Scientist: A glutamine in one loop of our target, a DUF305 domain-containing protein from Comamonadaceae, meets both chains of this antibody Fv.

The target sequence is: MSGAGMDMKGMDMKGMMKDNNDKMSSMQMTGNVDVDFAMMMRIHHLGAIDMAQAELKDGKAPEMRKMAQNIIAAQKKEIAQLDKFLAKNGHPVDKMSK

The starting design is: VH: QVQLQESGPGLVKPSETLSLTCTVSGFVISLSSWHWVRQAPGKGLEWLGVIQLSVLAIYNTPFTSRLTISVDTSKNQFSLKLSSVTAADTAVYYCARLSGYSLDHWGQGTLVTVSS VL: EIVLTQSPDFQSVTPKEKVTITCRASQSVSNYLHWYQQKPDQSPKLLIKHASTLESGIPSRFSGSGSGTDFTLTINSLEAEDAATYYCQQGQLLPSTFGQGTKLEIK

Structure prediction before any mutation:
Amino acid sequence: MSGAGMDMKGMDMKGMMKDNNDKMSSMQMTGNVDVDFAMMMRIHHLGAIDMAQAELKDGKAPEMRKMAQNIIAAQKKEIAQLDKFLAKNGHPVDKMSK
Amino acid sequence: QVQLQESGPGLVKPSETLSLTCTVSGFVISLSSWHWVRQAPGKGLEWLGVIQLSVLAIYNTPFTSRLTISVDTSKNQFSLKLSSVTAADTAVYYCARLSGYSLDHWGQGTLVTVSS
Amino acid sequence: EIVLTQSPDFQSVTPKEKVTITCRASQSVSNYLHWYQQKPDQSPKLLIKHASTLESGIPSRFSGSGSGTDFTLTINSLEAEDAATYYCQQGQLLPSTFGQGTKLEIK
């Protein structure tokens, strides 16, 4: 599938793994285990959501599509919890827009 | 093609707050980590801080009480505020992107002079 | 905080000579040690990442070596355009740090 297809879900598993690796190499460790865990888990959860969204776009098996929906909901909830922890335990970050 | 551009006032009075913005084009700001580095005239590079993936800010130890880094994802910008400035804060300020574990793209730098 | 100490601070060099610059870290940074070149009135430019990987577009006369605490930047046949200040930077642990810099001038 060419890029002209506008299909973000045209990315195969190898491409999704590269994207996850790029996110990991776009941050650095602090040496605080709890903060570093939160950042790393956030990255992994975002990758899981991307994979689940690809399943919902192109997948056909009902049980896998249901699992993908559940993953998206659960992982978004956990990302919110991780972000709350990071806001409390890192330095203040003023976000001027959401 | 990723580009970074610093902007802000070039002159700041002592005791006031230095405020700079880095505008990023060619890359989505929430997908990387973005650093501030400064260089006093005739001196070396001094790392100030980072905003990682728009959620975690880490500041160099001497600056923890004076430095704030913020992000505006809708404008694809990140900003620096340094309070209570003195002449020692006169420097060229650079923004830079972390990718592949290194700072691969830098802004042009902007000189900020702290003077009465 | 991980302190990086470069040597020498300054060196006056002759074209075509081999130049060696060292960077010593106060604790291990594994291979997360990067080298930047800064010419007068310019932004720093990434030369070498991960101790020894040459950044795209950088001439092959530049090379890096080392791991852990002791690192070396080598310019194998110096050219006039290499007159600049060189910095090492560690990316192992935040807060990140730079060495104090090494200024190379052409005799």
């Amino acid at each position: 599938m060419s890029g002209a297809g506008m299909d973000m879900k045209g990315m195969d598993m190898k491409g999704m793994m590269k994207d996850n690796n790029d996110k990991m190499s776009s941050m650095q460790m602090t040496g605080n285990v709890d903060v570093d865990f939160a950042m790393m888990m956030r990255i992994h959860h975002l990758g899981a959501i991307d994979m689940a969204q690809a399943e919902l776009k192109d997948g056909k098996a009902p049980e896998m599509r249901k699992m993908a929906q559940n993953i998206i909901a659960a992982q978004k909830k956990e990302i919110a919890q991780l972000d709350k922890f990071l806001a409390k335990n890192g330095h203040p970050v003023d976000k001027m827009s959401k | 093609q990723v580009q970074l551009q610093e902007s802000g006032p070039g002159l700041v009075k002592p005791s006031e707050t230095l405020s700079l913005t880095c505008t990023v084009s060619g890359f989505v700001i929430s997908l990387s980590s973005w650093h501030w580095v400064r260089q006093a005239p005739g001196k070396g590079l001094e790392w100030l801080g980072v905003i990682q993936l728009s959620v975690l800010a880490i500041y160099n130890t001497p600056f923890t009480s004076r430095l704030t880094i913020s992000v505006d994802t809708s404008k694809n910008q990140f900003s620096l505020k340094l309070s209570s400035v003195t002449a020692a804060d006169t420097a060229v300020y650079y923004c830079a992107r972390l990718s592949g574990y290194s700072l691969d793209h830098w802004g042009q730098g902007t000189l900020v002079t702290v003077s009465s | 905080e991980i302190v990086l100490t470069q040597s020498p601070d300054f060196q006056s060099v002759t074209p075509k000579e081999k130049v060696t610059i060292t960077c010593r870290a106060s604790q291990s940074v594994s291979n997360y040690l990067h080298w930047y070149q800064q010419k007068p009135d310019q932004s720093p430019k990434l030369l070498i990442k991960h101790a020894s990987t040459l950044e795209s577009g950088i001439p092959s006369r530049f090379s890096g070596s080392g791991s852990g605490t002791d690192f070396t930047l080598t310019i194998n046949s110096l050219e006039a355009e290499d007159a600049a200040t060189y910095y090492c930077q560690q990316g192992q642990l935040l807060p990140s740090t730079f060495g104090q810099g090494t200024k190379l001038e052409i005799k």

How are variants compared, and where does the binder sit?

Colleague: Every structure here is predicted, and every effect is computed from the modelled interface rather than measured. Numbering is sequential along each chain, making that glutamine Q28. Binder residues carry VH or VL, and all others are the target's. Loops from both antibody chains surround the stretch from S25 to T30. CDR-H2 also lies against helix residues V35, M39, R42 and I43, and it joins the VH framework in holding a second target loop, from H91 to S97.

Scientist: VH V55, in CDR-H2, rests against helix residues M39 and R42. What does VH V55F do?

Colleague: It is predicted to weaken binding. No reliable placement emerges, so its contacts are unknown. Phenylalanine is hydrophobic like valine, but its ring may be too large for the space valine occupies.

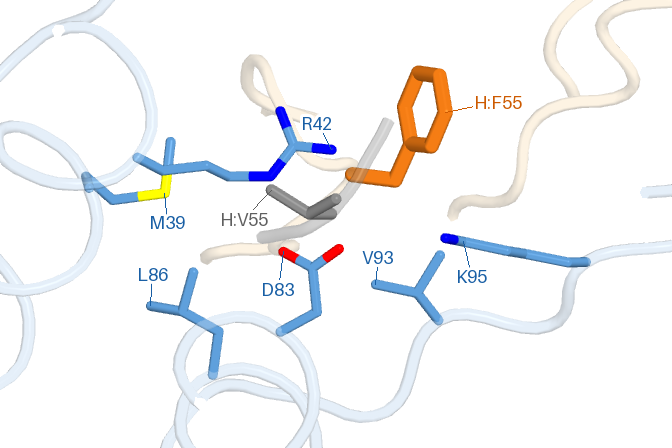
VH V55F is laid onto the earlier design's pose near M39, R42 and L86, with the old side chain gray, the new one orange and target residues blue. Throughout, dashed lines are the polar contacts of just the one model drawn; some don't hold up in repeat predictions, and the text doesn't count them.

Scientist: VL Q90, in CDR-L3, has no consistent target contact. What about VL Q90N?

Colleague: Computed binding goes up, making this the best design so far. Asparagine only grazes Q28, so direct contacts don't explain the gain. The shorter amide might help shape CDR-L3, where the next residue, VL G91, hydrogen bonds to Q28.

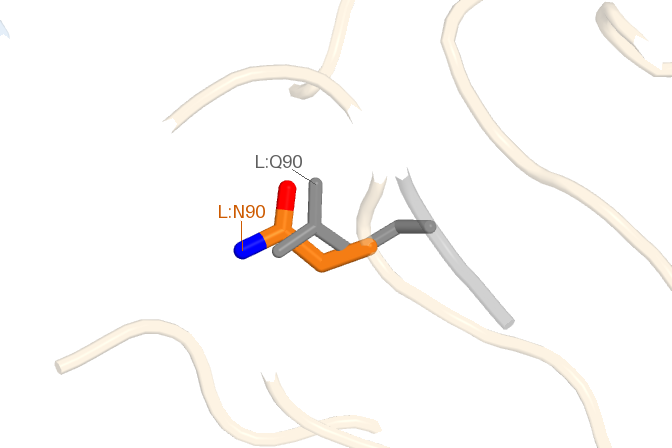
VL Q90N is shown with no target residue close enough to draw.

Scientist: In CDR-H3, VH L98 lies against S26, M27 and Q28. How does VH L98P fare?

Colleague: The predicted effect is negative. Proline keeps only S26, and backbone hydrogen bonds from VH S54 to K95 and VH Y59 to H91 disappear. Leucine's reach probably matters for covering this loop, whereas proline's side chain curls back onto its own backbone.

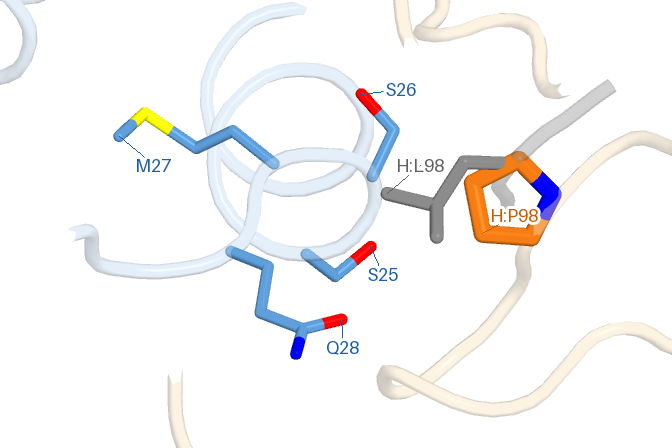
VH L98P is shown beside S26, M27 and Q28.

Scientist: VH L56, in CDR-H2, touches V35 and M39. What happens with VH L56I?

Colleague: Computed binding goes down. Isoleucine keeps M39 but trades V35 for G90, and despite new framework contacts with V93 and D94, VH Y59 loses its hold on P92. The two side chains are the same size, but branching nearer the backbone seems to fit this hydrophobic patch less well.

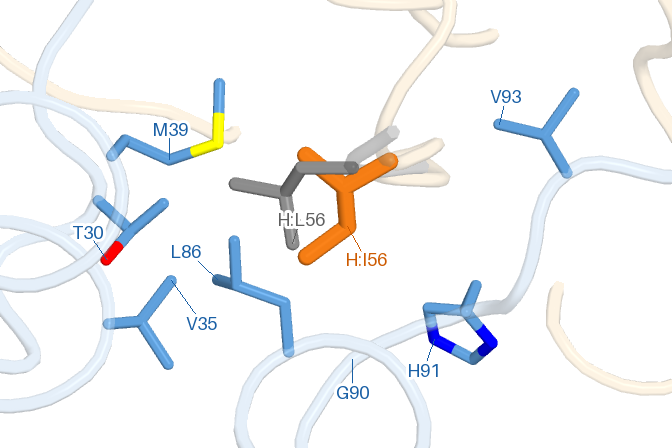
VH L56I is shown with V35, M39 and G90.

Scientist: VH S99, in CDR-H3, only brushes S25 and S26. And VH S99T?

Colleague: Predicted binding is about the same, so serine stays. Threonine is just as peripheral, and its extra methyl apparently finds little to touch.

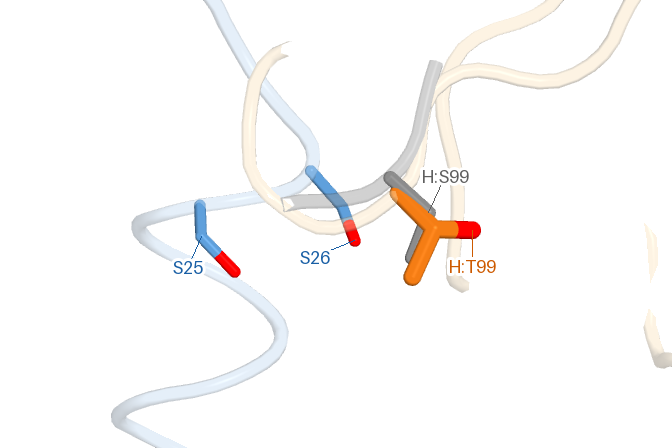
VH S99T appears next to S25 and S26.

Scientist: What does VH V55T do to the valine's position against M39 and R42?

Colleague: This variant is expected to be a weaker binder. Threonine retains M39 but loses R42, and backbone hydrogen bonds to S26, H91 and K95 go too. It is close to valine in shape, which suggests the spot prefers a methyl to a hydroxyl.

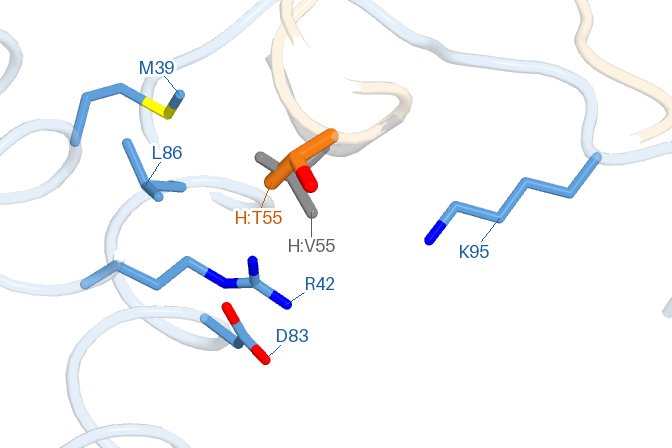
VH V55T is shown with M39, R42 and K95.

Scientist: The backbone of VL G91, in CDR-L3, hydrogen bonds to Q28. What follows from VL G91L?

Colleague: Computed binding goes down sharply. The complex has no dependable arrangement, so I can only infer that a side chain crowds Q28 or distorts the binder's loop.

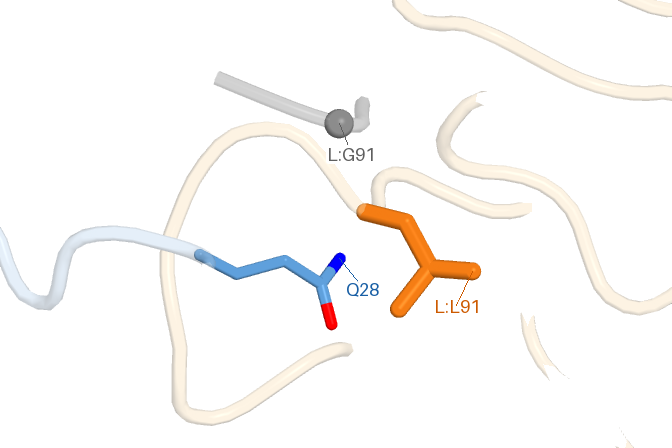
VL G91L is shown beside Q28.

Scientist: And VL G91P, at that same Q28 contact?

Colleague: The predicted effect is strongly negative, again with no trustworthy pose. Leucine adds bulk and proline also restricts the backbone, so glycine's small size or flexibility is probably needed.

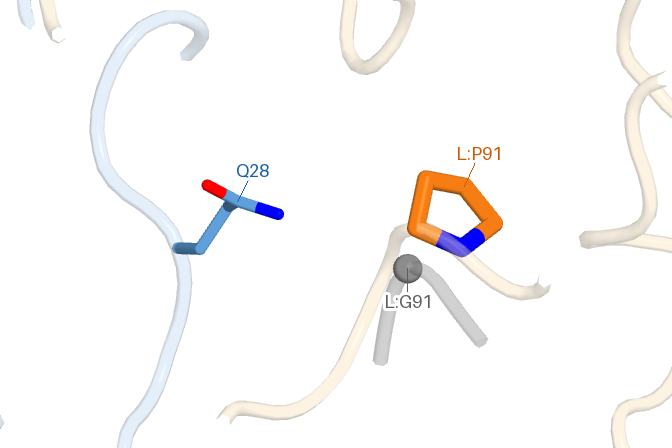
VL G91P is shown beside Q28.

Scientist: Nearby, VL L93 leans on M29. How does VL L93Y compare?

Colleague: Computed binding holds about level, and leucine is retained. Tyrosine spreads across M29, T30 and G31, while VH F27 and VH L31 pick up G5. These added contacts may be too superficial to matter.

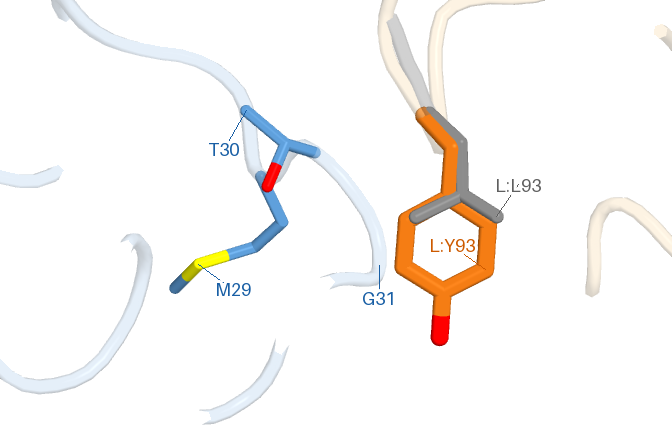
VL L93Y appears with M29, T30 and G31.

Scientist: VH Y101, in CDR-H3, sits against S25, and their backbones share a hydrogen bond. What about VH Y101Q?

Colleague: The predicted effect is roughly neutral, so it isn't carried forward. Glutamine hydrogen bonds to the backbones of S25 and M27, but the ring's packing is gone, as is the bond from VH G100 to S25. Gains and losses plausibly cancel.

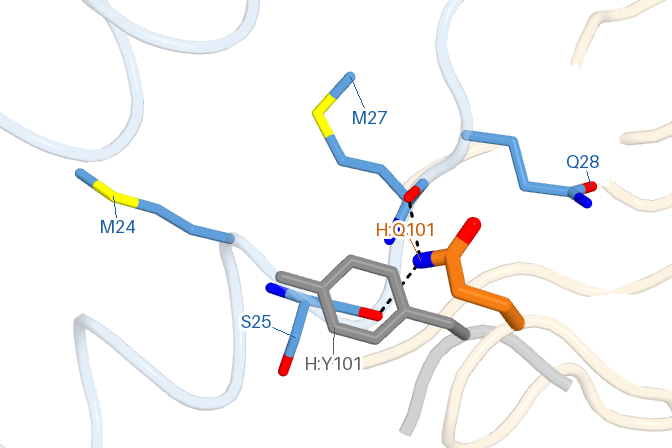
VH Y101Q is shown near S25 and M27.

Scientist: VH V55K puts a charge where valine meets M39 and R42. What is the result?

Colleague: It is predicted to weaken binding. The binder shifts, lysine ends up against S97, and VH L53 loses M39. A long, positive side chain is probably unwelcome beside R42, which carries the same charge.

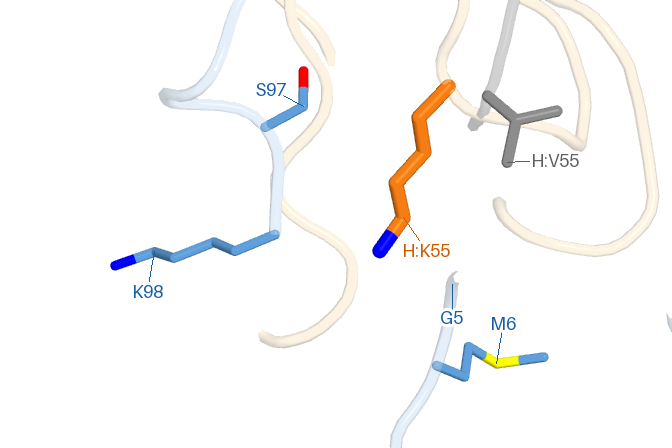
VH V55K is shown near S97 and K98, with the old binder laid onto the new pose.

Scientist: In CDR-H2, the backbone of VH A57 hydrogen bonds to that of H91. How does VH A57P turn out?

Colleague: Computed binding goes down. Proline touches H91, but the backbone bond is gone. VH Y59 also loses contacts with H91, and VH S54 its bond to K95. Proline has no amide hydrogen to donate and constrains the chain, and either property could upset the pairing with this target loop.

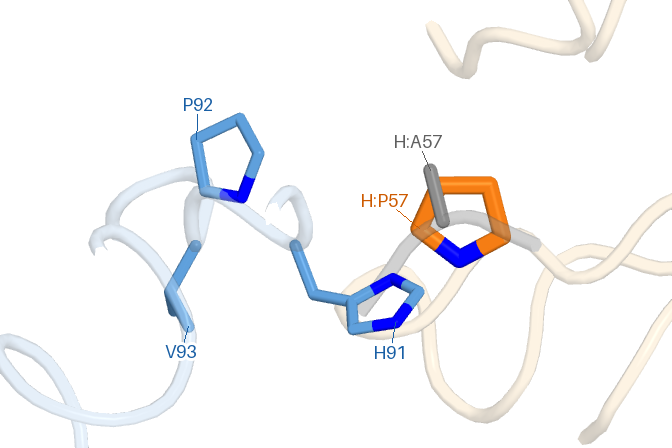
VH A57P is shown with H91, P92 and V93.

Scientist: VH L31, in CDR-H1, makes only glancing contact with K23 and S26. What does VH L31E do?

Colleague: The predicted effect is positive, and this substitution joins VL Q90N in the best design so far. Glutamate's contacts are equally faint, so they don't account for the result. Attraction to the positive K23 is a reasonable guess, since opposite charges can interact without touching.

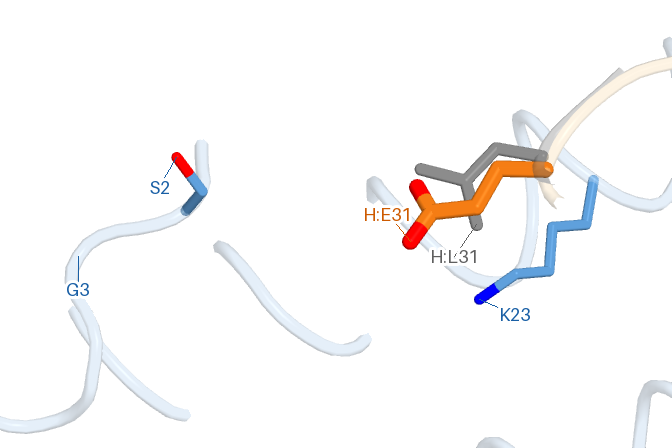
VH L31E is shown with S2, G3 and K23.

Scientist: And VH V55Y, at the valine's contact with M39 and R42?

Colleague: That variant is expected to be a much weaker binder. Its placement is too uncertain to read contacts from. As with phenylalanine, the likely trouble is an aromatic ring in a space suited to a small side chain, and tyrosine adds a hydroxyl that must be accommodated too.

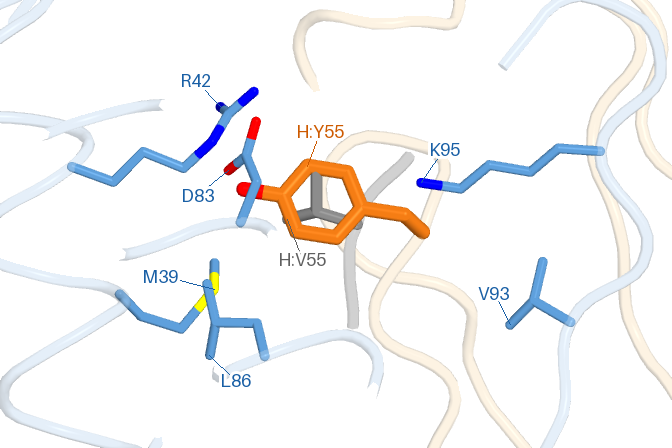
VH V55Y is laid onto the earlier design's pose near M39, R42, D83 and L86.

Scientist: VH Y59, in CDR-H2, lies against H91 and P92 and forms hydrogen bonds with both. What comes of VH Y59M?

Colleague: The substitution is predicted to weaken binding. Methionine still touches H91, but the contact with P92 and the hydrogen bonds are lost. Tyrosine seems to do two jobs here, offering a flat ring for the target loop to rest on and a hydroxyl for the backbone of P92. A flexible methionine supplies neither.

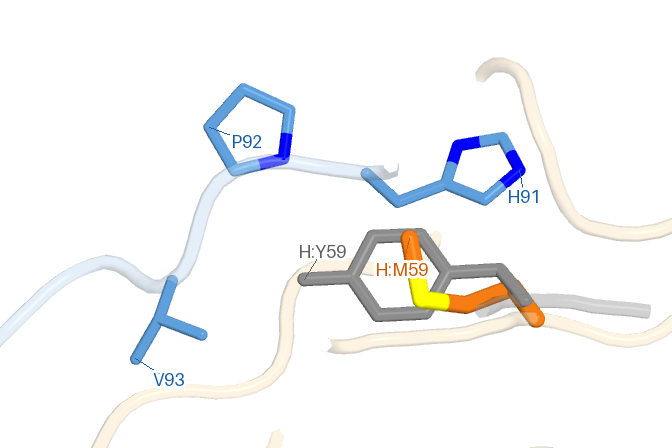
VH Y59M appears beside H91, P92 and V93.

Scientist: VH V55I adds one carbon to the side chain that meets M39 and R42. How does it compare?

Colleague: Computed binding goes down steeply. Isoleucine keeps R42 and reaches L86, but leaves M39. Hydrogen bonds to H91, P92 and K95 disappear, and a new salt bridge between VH E31 and K23 doesn't compensate. Even a little extra bulk may push CDR-H2 out of line with the H91 loop, though the contacts don't explain why isoleucine fares worse than phenylalanine did.

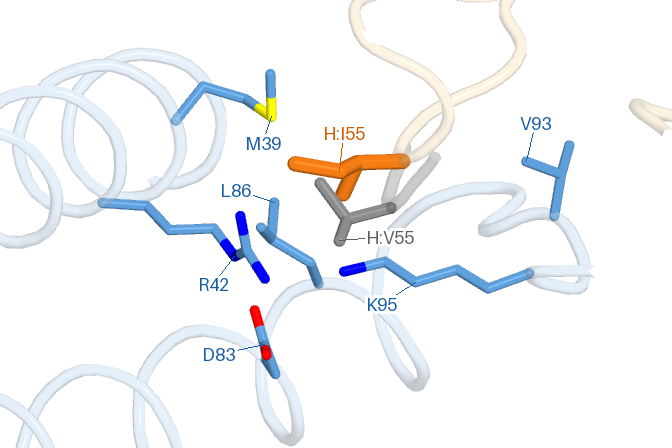
VH V55I is shown with M39, R42, L86 and K95.

Scientist: VH L53, also in CDR-H2, rests on helix residues M39 and I43. What happens with VH L53F?

Colleague: It is predicted to strengthen binding, and this variant becomes the best design so far. Phenylalanine keeps M39 and I43 while extending to K23 and S26. In addition, VH E31 forms a salt bridge with K23, and VH L56 reaches L86. There appears to be room here for a broad ring that links the hydrophobic patch to the region around K23.

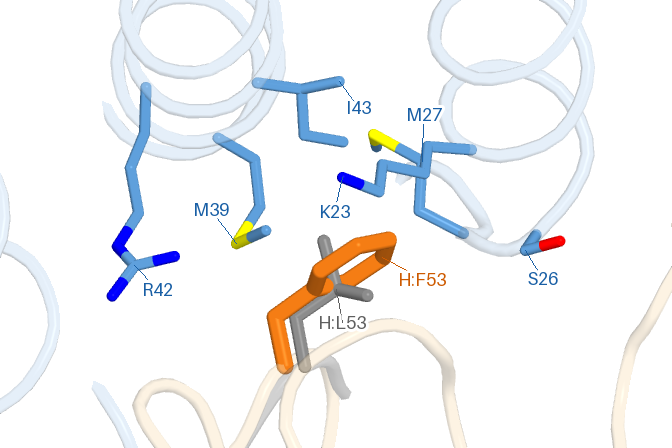
VH L53F is shown among K23, S26, M39 and I43.

Scientist: With VH E31 and VH F53 in place, VH Y101 still sits against S25 and bonds to its backbone. What does VH Y101Q do in this setting?

Colleague: Computed binding is again essentially unchanged, so tyrosine stays. Glutamine preserves the backbone bond with S25, its side chain hydrogen bonds to the backbones of S25 and M27, and VH F53 picks up M27. Polar contacts and ring packing seem to be of similar value at this position.

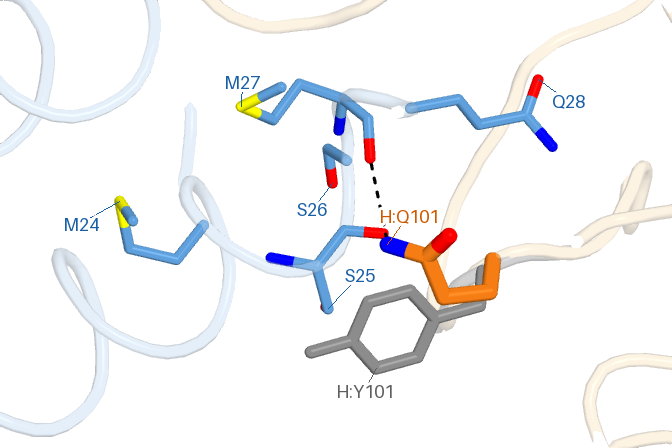
VH Y101Q is shown with S25, S26 and M27.

Scientist: Which design ranks highest overall?

Colleague: It is the one combining VH L31E/L53F with VL Q90N. It is expected to be a much stronger binder than the starting design, and its interface is predicted with confidence.

Its sequence is: VH: QVQLQESGPGLVKPSETLSLTCTVSGFVISESSWHWVRQAPGKGLEWLGVIQFSVLAIYNTPFTSRLTISVDTSKNQFSLKLSSVTAADTAVYYCARLSGYSLDHWGQGTLVTVSS VL: EIVLTQSPDFQSVTPKEKVTITCRASQSVSNYLHWYQQKPDQSPKLLIKHASTLESGIPSRFSGSGSGTDFTLTINSLEAEDAATYYCQNGQLLPSTFGQGTKLEIK

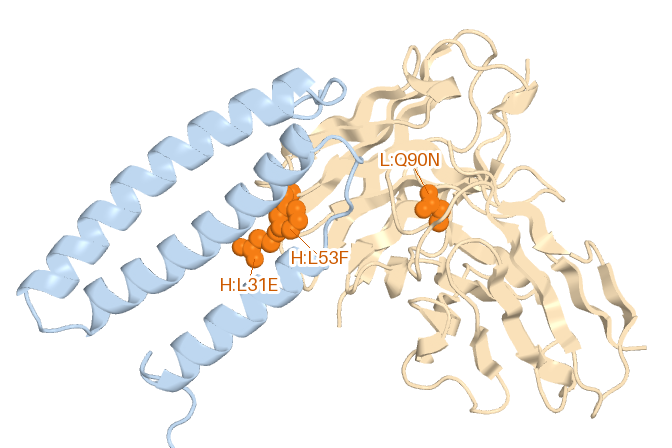
The whole final complex is shown with the target pale blue, the binder pale orange and the side chains of VH L31E/L53F and VL Q90N as orange spheres.

Scientist: So what does this target want from a binder?

Colleague: Against the helices, the predictions favor hydrophobic CDR-H2 side chains of particular shapes. That means phenylalanine at VH 53 to span K23, S26, M39 and I43, and leucine rather than isoleucine at VH 56 for V35, M39 and L86. At VH 55, beside R42, they favor a small, nonpolar valine over every larger, polar or charged replacement tried.

Around Q28, they favor leucine's reach at VH 98 and glycine at VL 91, with asparagine next door at VL 90. VH Q52 and VL L94 also hold this loop in the model, though no variant tests them. At the edge of the site, glutamate at VH 31 complements K23. The second target loop calls for tyrosine at VH 59 and a backbone at VH 57 that can pair with H91, while the VH framework bonds to the backbones of D94 and M96.

VH 99, VH 101 and VL 93 tolerate the alternatives tried, with no predicted gain. The things to avoid are bulk or polarity at VH 55, a side chain at VL 91, and proline at VH 57 or VH 98.